# Nanobody Side Chains on a Short-Chain Dehydrogenase: Questions and Answers

## The target and its site

The target is a short-chain dehydrogenase from a Verrucomicrobiota bacterium, and the sequence used may be one domain of it. Enzymes of this family typically use NAD(H) or NADP(H) to carry out oxidation and reduction.

Target sequence: MKIEGCSALITGASAGIGREFARQLATRARTLVLVARREQRLNELRDELRNRNAHLSVHARVVDLCDKSQIDELVRWLEENKINIDFLINNAGPHC

The site combines one face of a helix (I17, E20, F21, Q24, L25) with a strand (F87, L88, I89, N90) and nearby loop residues (M1, I3, R28, N91). Much of it is greasy, with polar or charged groups towards its edges.

The binder is a nanobody, numbered sequentially along the chain shown, not by an antibody scheme.

Starting nanobody: QVQLQESGGGLVQAGGSLRLSCVASGRIFDDHRTVWFRQAPGKERKFVAAILLDIKIYAESVKGRFTISRDNAKNTVHLQMNSLKPEDTAVYYCHSQNVRSFAGYWGKGTQVTVSS

The predicted pose of the binder on its target:
């Protein structure tokens, strides 16, 4: 198992440990799917990471992980975009 | 099935050092993320340090003083804590999660007490 060229999904990505994992993966991964509830912070991170690595496919997905229908929509979106996640890095807080 | 056990806590004077260990009962390969958290009485559990493969992440309050490491042969993650301060006093917990699932495992915690 290796980080280079991986596809990672990071929950809680807009702050804290999730944001730091996203930053450290951005120069090594092929694809990052950033998941959080705060749209503005998430979009700022996506743009930051695109600037660090022009070859990175980075996606910001605003999802409330306490809402099953939003989780189902996220899963469908991954399938439609043919994204196969190698690393699931779960940093979402306990508020659900 | 993985179970985690922390050890290495205790009472130490400020400026001292402790080395915590988190030992897994099942096999943990490079495909697990391990995180140290700490919880002081009456406060929420807070992130301390994390390791996944060669990625190491530290809370700002412990950078330069704490070092996380993994010994795969012994199924053990360590937290070396140097230059300890009274505010480092807490119960320290390890948490490990396979990066291919949402399933995670918690240890029972080990007490660290730093006296002034």
């Amino acid at each position: 198992m290796k980080i280079e060229g991986c596809s990672a999904l990071i929950t809680g990505a807009s702050a804290g440990i999730g944001r730091e994992f996203a930053r450290q993966l951005a120069t090594r991964a092929r694809t990052l799917v950033l998941v959080a509830r705060r749209e503005q912070r998430l979009n700022e991170l996506r743009d930051e990471l695109r600037n660090r690595n022009a070859h990175l496919s980075v996606h910001a997905r605003v999802v409330d992980l306490c809402d099953k229908s939003q989780i189902d929509e996220l899963v469908r979106w991954l399938e439609e975009n043919k994204i196969n996640i190698d690393f699931l890095i779960n940093n979402a807080g306990p508020h659900c | 099935q993985v179970q985690l056990q922390e050890s290495g806590g205790g009472l130490v004077q400020a400026g001292g050092s402790l080395r915590l260990s988190c030992v897994a009962s099942g096999r943990i390969f490079d495909d697990h993320r391990t995180v140290w958290f700490r919880q002081a009485p009456g406060k929420e559990r807070k992130f301390v340090a994390a390791i996944l493969l060669d990625i190491k992440i530290y809370a700002e309050s412990v950078k330069g003083r704490f070092t996380i490491s993994r010994d795969n042969a012994k199924n053990t993650v360590h937290l070396q804590m140097n230059s300890l301060k009274p505010e480092d006093t807490a119960v320290y917990y390890c948490h490990s999660q396979n990066v291919r699932s949402f399933a995670g495992y918690w240890g029972k915690g080990t007490q660290v007490t730093v006296s002034s």

Structures and outcomes alike are computed, not measured, so whether any of these designs really binds is unknown.

In the starting model, CDR2 supplies much of the greasy contact: L52, L53, I55 and I57 cover I3, F21, L25, F87 and I89, while D54 forms a salt bridge with the target's R28. From CDR1, R33 packs on F21 and hydrogen-bonds to N91 and the backbone of N90. From CDR3, V99 pairs backbone to backbone with L88. This design is the first template. Each variant is compared with the current template, and replaces it only if the modelled interaction gets stronger.

## L53F and K56I

What happens when L becomes F at position 53 and K becomes I at position 56, both in CDR2?

The modelled interaction stays about level, and the template is kept. L53 packs on the target's I3 and F87, and F53 does the same. K56 only grazes Q24, and I56 makes no steady contact. D31 and V99 lose their packing on M1. One greasy side chain replacing another at position 53 probably preserves the local chemistry.

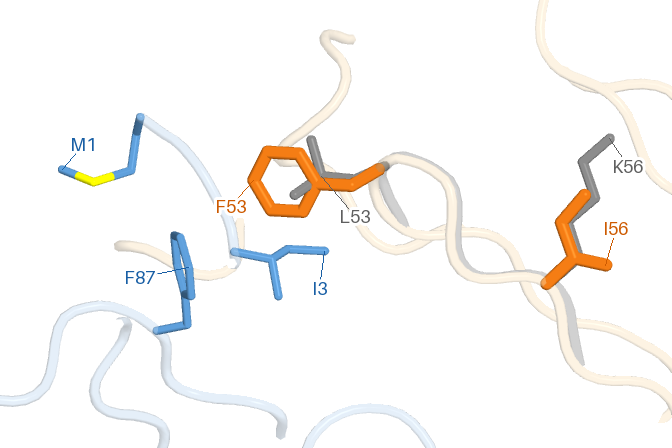
Close-up of L53F and K56I with the target's M1, I3 and F87; the old side chains are gray, the new ones orange and the target's residues blue. These views use one predicted model apiece and draw its polar contacts as dashes; only those that persist from model to model count as bonds in the text.

## D31L, K56I and G104Q

Can the template take D to L at position 31 in CDR1, K to I at position 56 in CDR2 and G to Q at position 104 in CDR3?

With all three, the modelled interaction gets stronger, so they carry forward together as the new template. Position 31 packs on the target's M1 before and after, but L offers that greasy residue a better match than charged D, which may contribute. Neither I56 nor Q104 touches the target steadily. Elsewhere, R33 gains packing on I89 and V99 loses M1. The three substitutions are not separated, so none earns the credit alone.

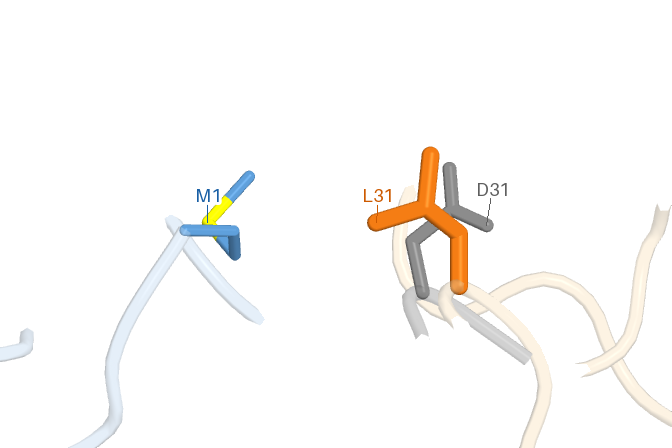
Close-up of D31L with the target's M1.

## R33W, L52I and R100L

What if R becomes W at position 33 in CDR1, L becomes I at position 52 in CDR2 and R becomes L at position 100 in CDR3?

The modelled interaction gets much weaker, and the template stands. R33 packs on the target's F21 and I89 and hydrogen-bonds to N91 and the backbone of N90; W33 keeps only the packing on I89. I52 still packs on F21, and L100 still packs on M1. Contacts from L31 to M1, V35 to I17 and Q97 to the backbone of N90 also vanish. Losing the charged, hydrogen-bonding side chain at position 33 is a likely part of the cost, though the substitutions came together.

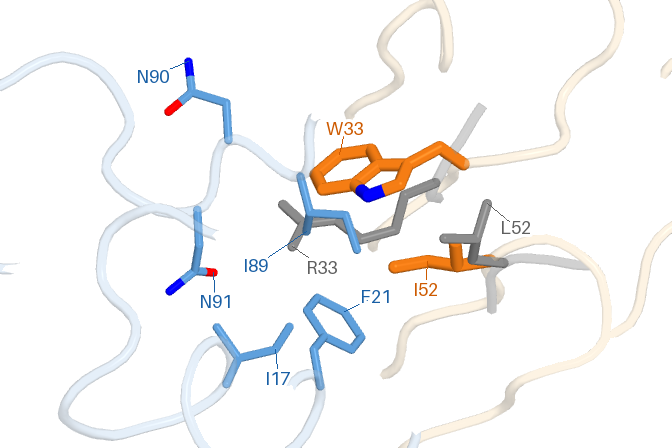
Close-up of R33W and L52I with the target's I17, F21, I89, N90 and N91.

## F29I, H32D and V99T

How does the template respond to F to I at position 29 and H to D at position 32, both in CDR1, with V to T at position 99 in CDR3?

It responds badly: the modelled interaction gets much weaker, and none of the three is kept. Yet T99 holds what V99 held, packing on the target's F87 and a backbone hydrogen bond with L88. Positions 29 and 32 make no steady contact in either model. The visible losses are L31 from M1 and R33 from I89, which seem too modest to explain so large a drop.

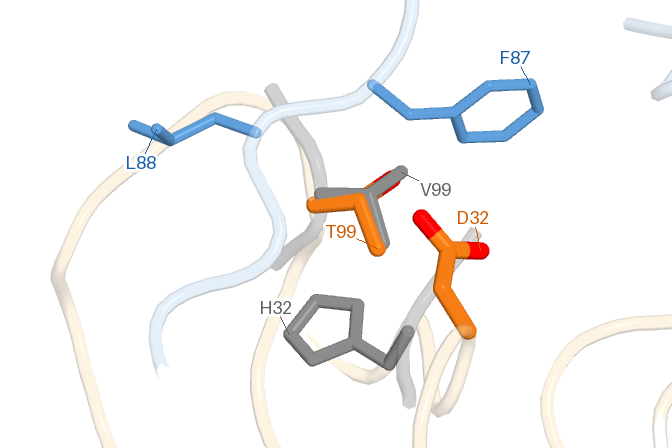
Close-up of V99T and H32D with the target's F87 and L88.

## L31F and S101N

Does a larger greasy side chain suit position 31, with L to F there in CDR1 and S to N at position 101 in CDR3?

In this pairing the modelled interaction gets weaker, so L31 and S101 remain in the template. F31 still packs on the target's M1, just as L31 does. S101 makes only slight contact with L88, and N101 makes none that is steady. Other contacts fall away: R33 from I89, V35 from I17 and I57 from Q24. The bulkier F may disturb its surroundings, but the pair does not show which substitution matters.

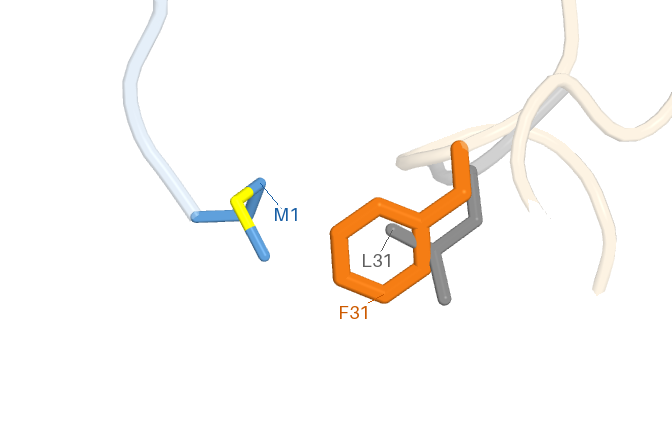
Close-up of L31F with the target's M1.

## I57L and Q97N

What follows from I to L at position 57 in CDR2 and Q to N at position 97 in CDR3?

The modelled interaction gets weaker, and the template is unchanged. L57 keeps the target's E20 and F21 but loses Q24. N97 keeps its packing on N90 and hydrogen-bonds to the backbone of both L88 and N90, where Q97 reaches only N90. H32 gains F87, and F102 gains T11 and I71, while L31 loses M1. The variant gains more contacts than it loses, so the contacts do not explain the result.

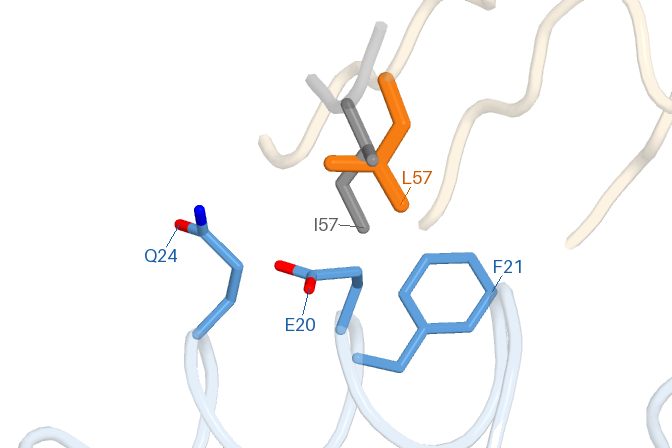
Close-up of I57L with the target's E20, F21 and Q24.

## I57L, V99T and F102W

Suppose I to L at position 57 in CDR2 is tried again, now with V to T at position 99 and F to W at position 102, both in CDR3. What then?

The modelled interaction holds about even, which is not enough to replace the template. L57 packs on the target's E20, F21 and Q24, matching I57. T99 keeps F87 and the backbone hydrogen bond with L88. W102 holds L88 and N90 and adds T11, while V35 loses I17. These near-equivalent contacts fit a level result. Both I57L and V99T also occur in weaker variants, so their partners may matter.

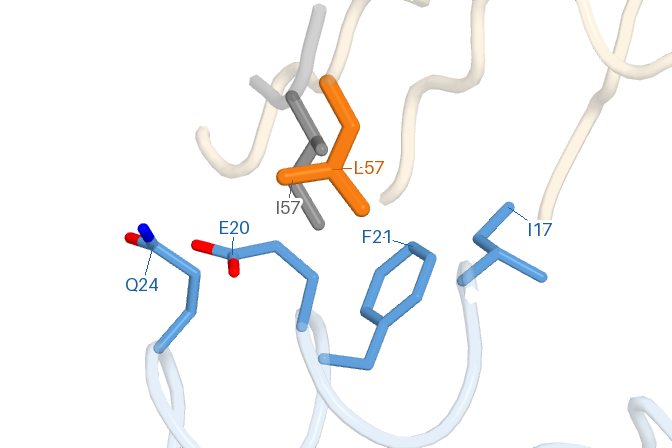
Close-up of I57L with the target's I17, E20, F21 and Q24.

## R33F, D54W and V99W

Could aromatic side chains serve at three positions at once: R to F at 33 in CDR1, D to W at 54 in CDR2 and V to W at 99 in CDR3?

The modelled interaction gets much weaker, and the model no longer settles on a reliable way of docking, so there are no new contacts to compare. In the template, R33 hydrogen-bonds to the target's N91 and the backbone of N90, D54 forms a salt bridge with R28, and V99 packs on F87. Neither F33 nor W54 carries the charge it replaces, which probably hurts. How much each substitution contributes is unclear.

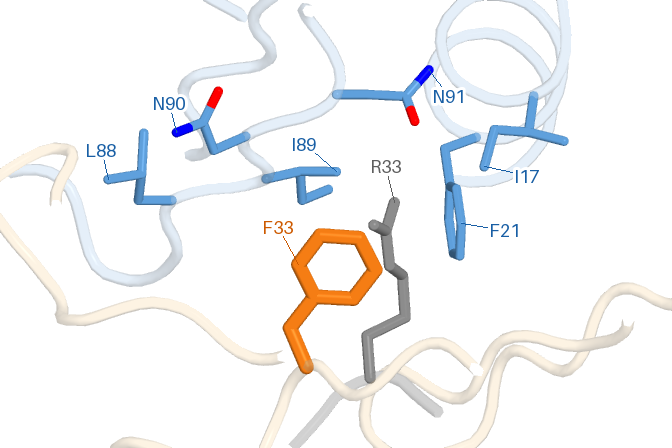
Close-up of R33F with the target's I17, F21, L88, I89, N90 and N91.

## L31T, L52P and N98Y

What becomes of the template with L to T at position 31 in CDR1, L to P at position 52 in CDR2 and N to Y at position 98 in CDR3?

The modelled interaction gets much weaker, and again no dependable arrangement emerges. The template therefore keeps L31 on the target's M1, L52 on F21 and N98 lightly against L88. T is smaller and more polar than L, and P is smaller too, so lost greasy surface is a plausible cause. The variant cannot divide the blame among the three.

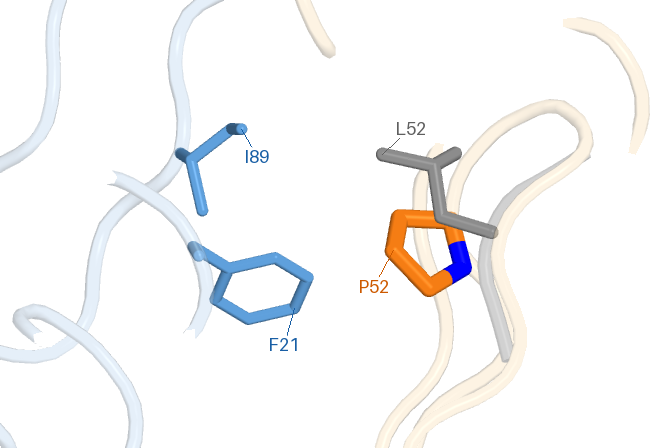
Close-up of L52P with the target's F21 and I89.

## F29S, R33K and F102G

Is there room to trim, with F to S at position 29 and R to K at position 33, both in CDR1, and F to G at position 102 in CDR3?

There is: the modelled interaction gets stronger, and all three substitutions enter the template. K33 keeps the packing on the target's F21 and I89 and the hydrogen bond to the backbone of N90, losing only the bond to N91. G102 gives up most of F102's contact with L88 and N90, and position 29 touches nothing steadily before or after. H32 and L53 gain M1, while L31 loses M1, A50 loses F21 and I57 loses Q24. K preserves the positive charge of R, which may be why position 33 tolerates the swap; the source of the gain itself is not clear.

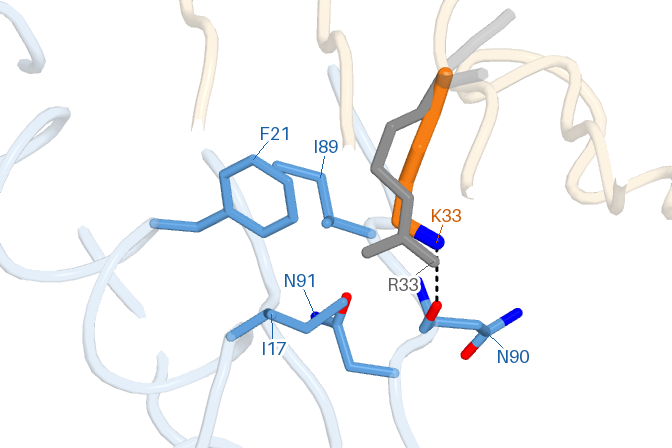
Close-up of R33K with the target's I17, F21, I89, N90 and N91.

## L52S and L53G

How much depends on the two neighbouring leucines of CDR2, if L becomes S at position 52 and L becomes G at position 53?

A good deal, it seems: the modelled interaction gets much weaker, and the template keeps both leucines. S52 retains the target's F21 but loses I89. G53 leaves only a slight touch on M1, where L53 packs on M1, I3 and F87. D30 gains M1, A50 gains F21, and R100 trades M1 for F87, while H32 loses M1 and K33 loses I89. Removing two greasy side chains from a greasy surface probably costs more than these gains return.

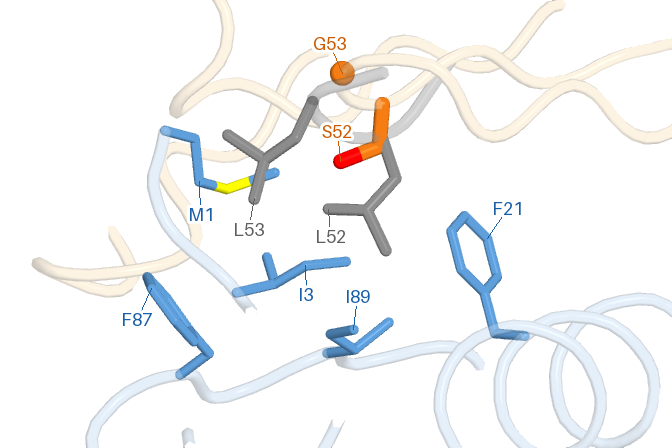
Close-up of L52S and L53G with the target's M1, I3, F21, F87 and I89.

## H32W and L53F

What if H becomes W at position 32 in CDR1, and L to F at position 53 in CDR2 is tried on this newer template?

The modelled interaction gets stronger, and both substitutions join the template. F53 keeps the target's I3 and F87 but gives up M1. W32 makes no steady contact, although H32 packs on M1. Around them, L31 gains F87, V99 gains I89, and R100 gains a hydrogen bond to the backbone of D86, while V35 loses I17. Aromatic F suits greasy I3 and F87, but L53F was only level when tried earlier with K56I, so the gain belongs to the pair.

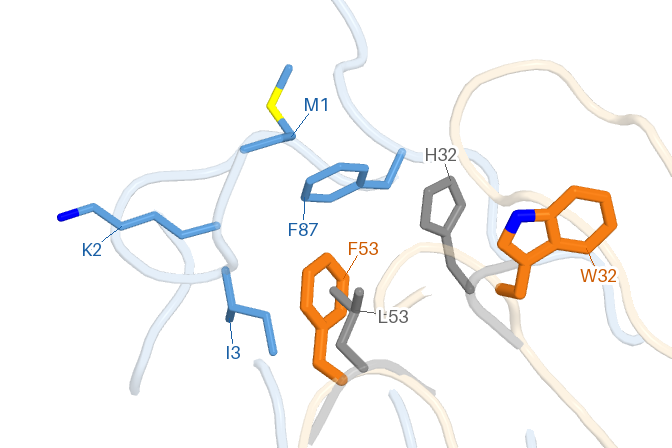
Close-up of L53F and H32W with the target's M1, K2, I3 and F87.

## K33R, F53S and V99I

Would the template accept R back at position 33 in CDR1 (K to R), with F to S at position 53 in CDR2 and V to I at position 99 in CDR3?

Not in this combination: the modelled interaction gets weaker, and the template stays put. R33 keeps K33's packing on the target's F21 and its hydrogen bonds to N91 and the backbone of N90, and adds I89. S53, however, only brushes I3 and loses F87. I99 keeps F87 and the backbone bond with L88 but loses packing on L88 and I89. V35 regains I17, while L52 loses I89 and I55 loses I3. Small, polar S is a likely weak point in this greasy patch.

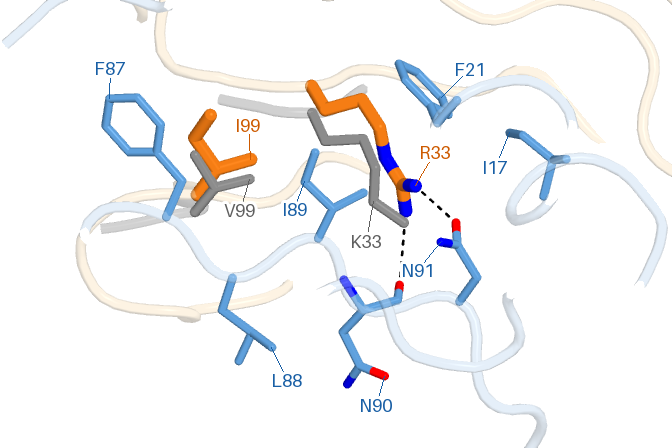
Close-up of K33R and V99I with the target's I17, F21, F87, L88, I89, N90 and N91.

## I55N, Q97T and V99L

What does the template make of I to N at position 55 in CDR2, with Q to T at position 97 and V to L at position 99, both in CDR3?

The modelled interaction gets much weaker, without a trustworthy placement to inspect, so the template is retained. There, I55 packs on the target's I3, F21, Q24 and L25, a largely greasy set; Q97 lightly touches N90; and V99 packs on F87, L88 and I89. Polar N at position 55 is a poor match for those neighbours and may account for part of the loss, though all three substitutions arrive together.

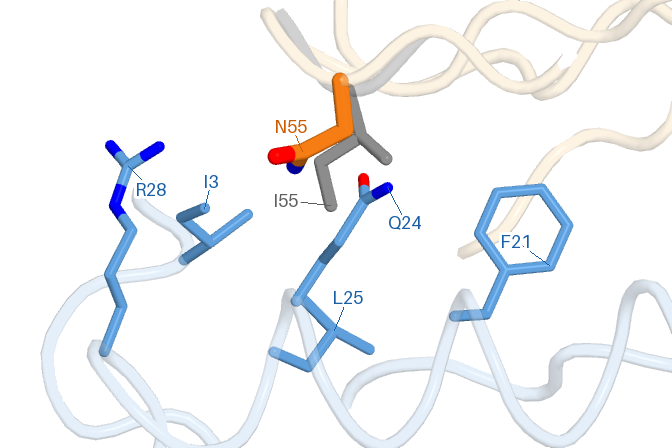
Close-up of I55N with the target's I3, F21, Q24, L25 and R28.

## K33F, F53V and R100T

Can the interface manage with K to F at position 33 in CDR1, F to V at position 53 in CDR2 and R to T at position 100 in CDR3?

The modelled interaction gets much weaker, and the template remains as it was. F33 packs on the target's F21 and I89 but loses the hydrogen bonds to N91 and the backbone of N90. V53 keeps I3 and loses F87. R100 packs on M1 and holds D86 through a salt bridge and a backbone-directed hydrogen bond; T100 only skims D86 and F87. Q97 gains N90, and V99 loses I89. Removing two positive charges probably matters, but the shares cannot be separated.

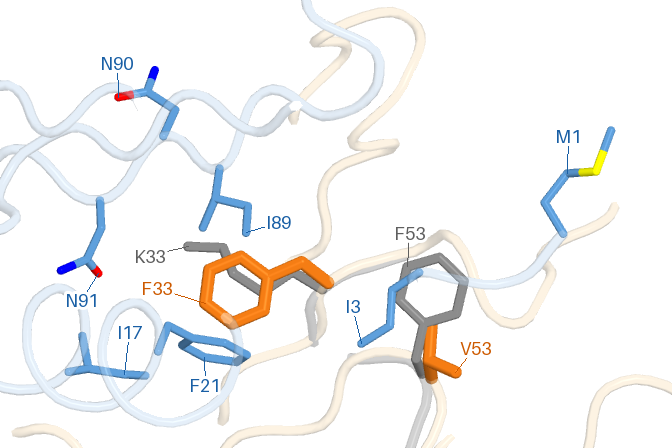
Close-up of K33F and F53V with the target's M1, I3, I17, F21, I89, N90 and N91.

## F53I and D54Y

What is the effect of F to I at position 53 and D to Y at position 54, side by side in CDR2?

The modelled interaction gets much weaker, so F53 and D54 stay in the template. I53 holds the target's I3 but loses F87. Y54 packs on I3 and R28 and hydrogen-bonds to the backbone of Q24, yet the salt bridge from D54 to R28 is gone. I55 loses I3, V99 loses packing on L88, and R100 loses its hydrogen bond to the backbone of D86. Uncharged Y cannot replace the charge pairing of D, which is one likely reason.

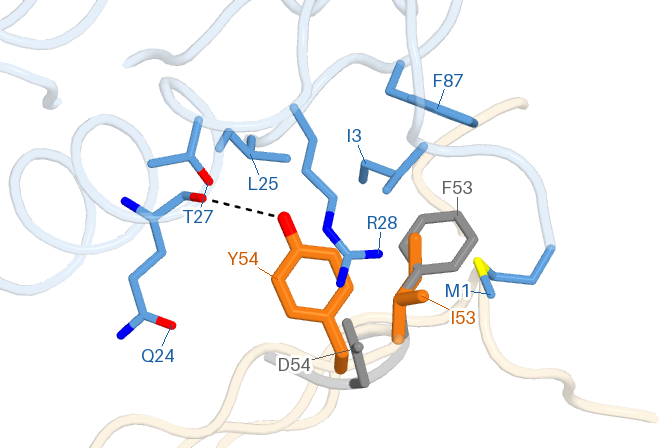
Close-up of D54Y and F53I with the target's M1, I3, Q24, L25, T27, R28 and F87.

## L52D, F53N and R100N

What if polar side chains take over, with L to D at position 52 and F to N at position 53 in CDR2, and R to N at position 100 in CDR3?

The modelled interaction gets much weaker, the binder shifts on the target, and the template is kept. D52 still packs on F21 but loses I89, while N53 and N100 make no steady contact. In the new placement F47 gains E20, and I55 gains F87 and I89 but loses Q24. L31 loses F87, and D54 loses its salt bridge with R28. Charged or polar groups on a greasy surface probably favour the move.

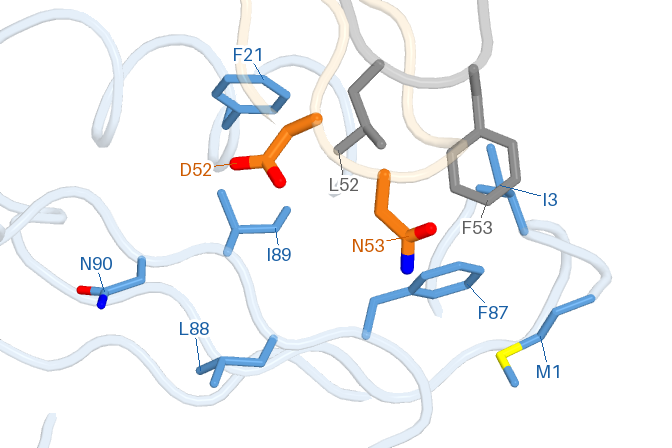
Close-up of L52D and F53N with the target's M1, I3, F21, F87, L88, I89 and N90.

## L31F, F53W and I55T

Do larger aromatics help when L becomes F at position 31 in CDR1 and F becomes W at position 53 in CDR2, with I to T at position 55 in CDR2?

They do not rescue this variant: the modelled interaction gets much weaker, and the template holds. F31 keeps the target's M1 and F87. W53 keeps I3 and F87 and adds L25. T55, by contrast, retains F21 and Q24 but loses I3 and L25, and R100 loses its hydrogen bond to the backbone of D86. The smaller, more polar T is a reasonable suspect, though the substitutions are not isolated.

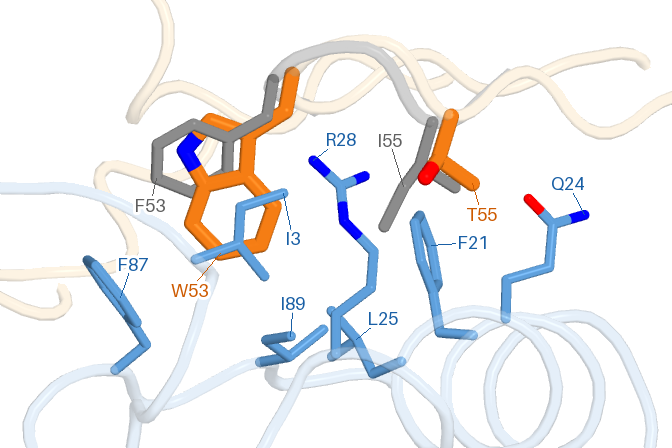
Close-up of I55T and F53W with the target's I3, F21, Q24, L25, R28, F87 and I89.

## K33F and F53W

And if only K to F at position 33 in CDR1 and F to W at position 53 in CDR2 are combined?

The modelled interaction gets weaker, and the template is not replaced. F33 packs on the target's F21 and I89 but drops the hydrogen bonds to N91 and the backbone of N90. W53 holds I3 and F87 and gains I89. Q97 gains N90, and I55 loses I3. The extra greasy contact apparently does not repay the lost polar contact at position 33, though W53 may also play a part.

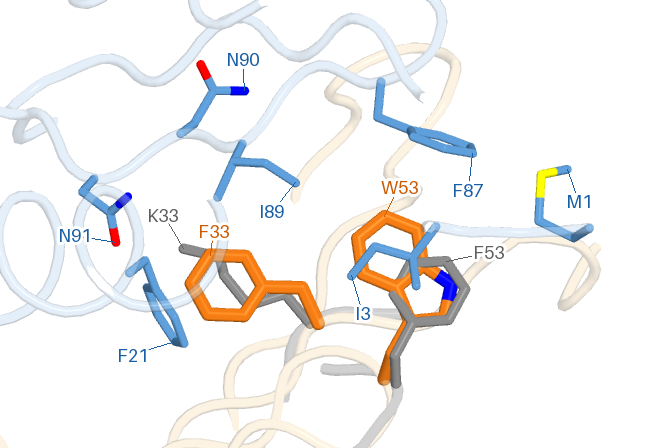
Close-up of K33F and F53W with the target's M1, I3, F21, F87, I89, N90 and N91.

## The final design

The best design overall is the template formed when H32W and L53F joined the earlier changes. It differs from the start by F29S, D31L, H32W, R33K, L53F, K56I, F102G and G104Q, and its modelled interaction is much stronger than that of the starting nanobody.

Final nanobody: QVQLQESGGGLVQAGGSLRLSCVASGRISDLWKTVWFRQAPGKERKFVAAILFDIIIYAESVKGRFTISRDNAKNTVHLQMNSLKPEDTAVYYCHSQNVRSGAQYWGKGTQVTVSS

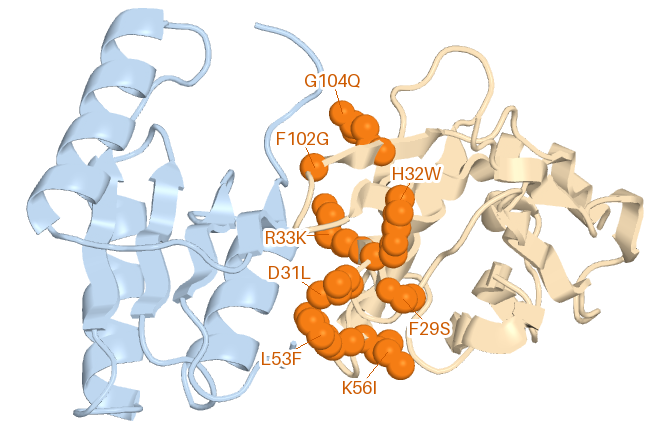
The whole final complex, with the target pale blue, the binder pale orange and the side chains that differ from the start shown as orange spheres.

## What this target wants from a binder

The predictions favor a greasy CDR2 centre set between charged anchors. L52 and I55 cover F21 and its neighbours, and every variant that replaces either one is much weaker, although always with other changes. At position 53, L and F both serve, reaching I3 and F87. The smaller or polar replacements lose contact there, and W keeps it, yet all of these occur only in weaker variants.

Position 33 appears to need a long, positively charged side chain. K and R both reach the backbone of N90, whereas F and W appear only in weaker variants. D54 is worth keeping for R28, and R100 for M1 and D86; again, their replacements were never tested alone.

Elsewhere the evidence is softer. L31 arrives in a stronger variant, and both later replacements, F and T, come in weaker ones. V99 is a safe choice, though T can be level in the right company, and L57 can likewise match I57. W32 and G102 belong to stronger variants without making much contact themselves, so their roles remain unexplained.

What the predictions advise against is putting small or polar groups into the CDR2 centre, or giving up charge at positions 33, 54 and 100 for extra greasy surface. Added contacts alone are a poor guide: some variants gain them and still come out weaker.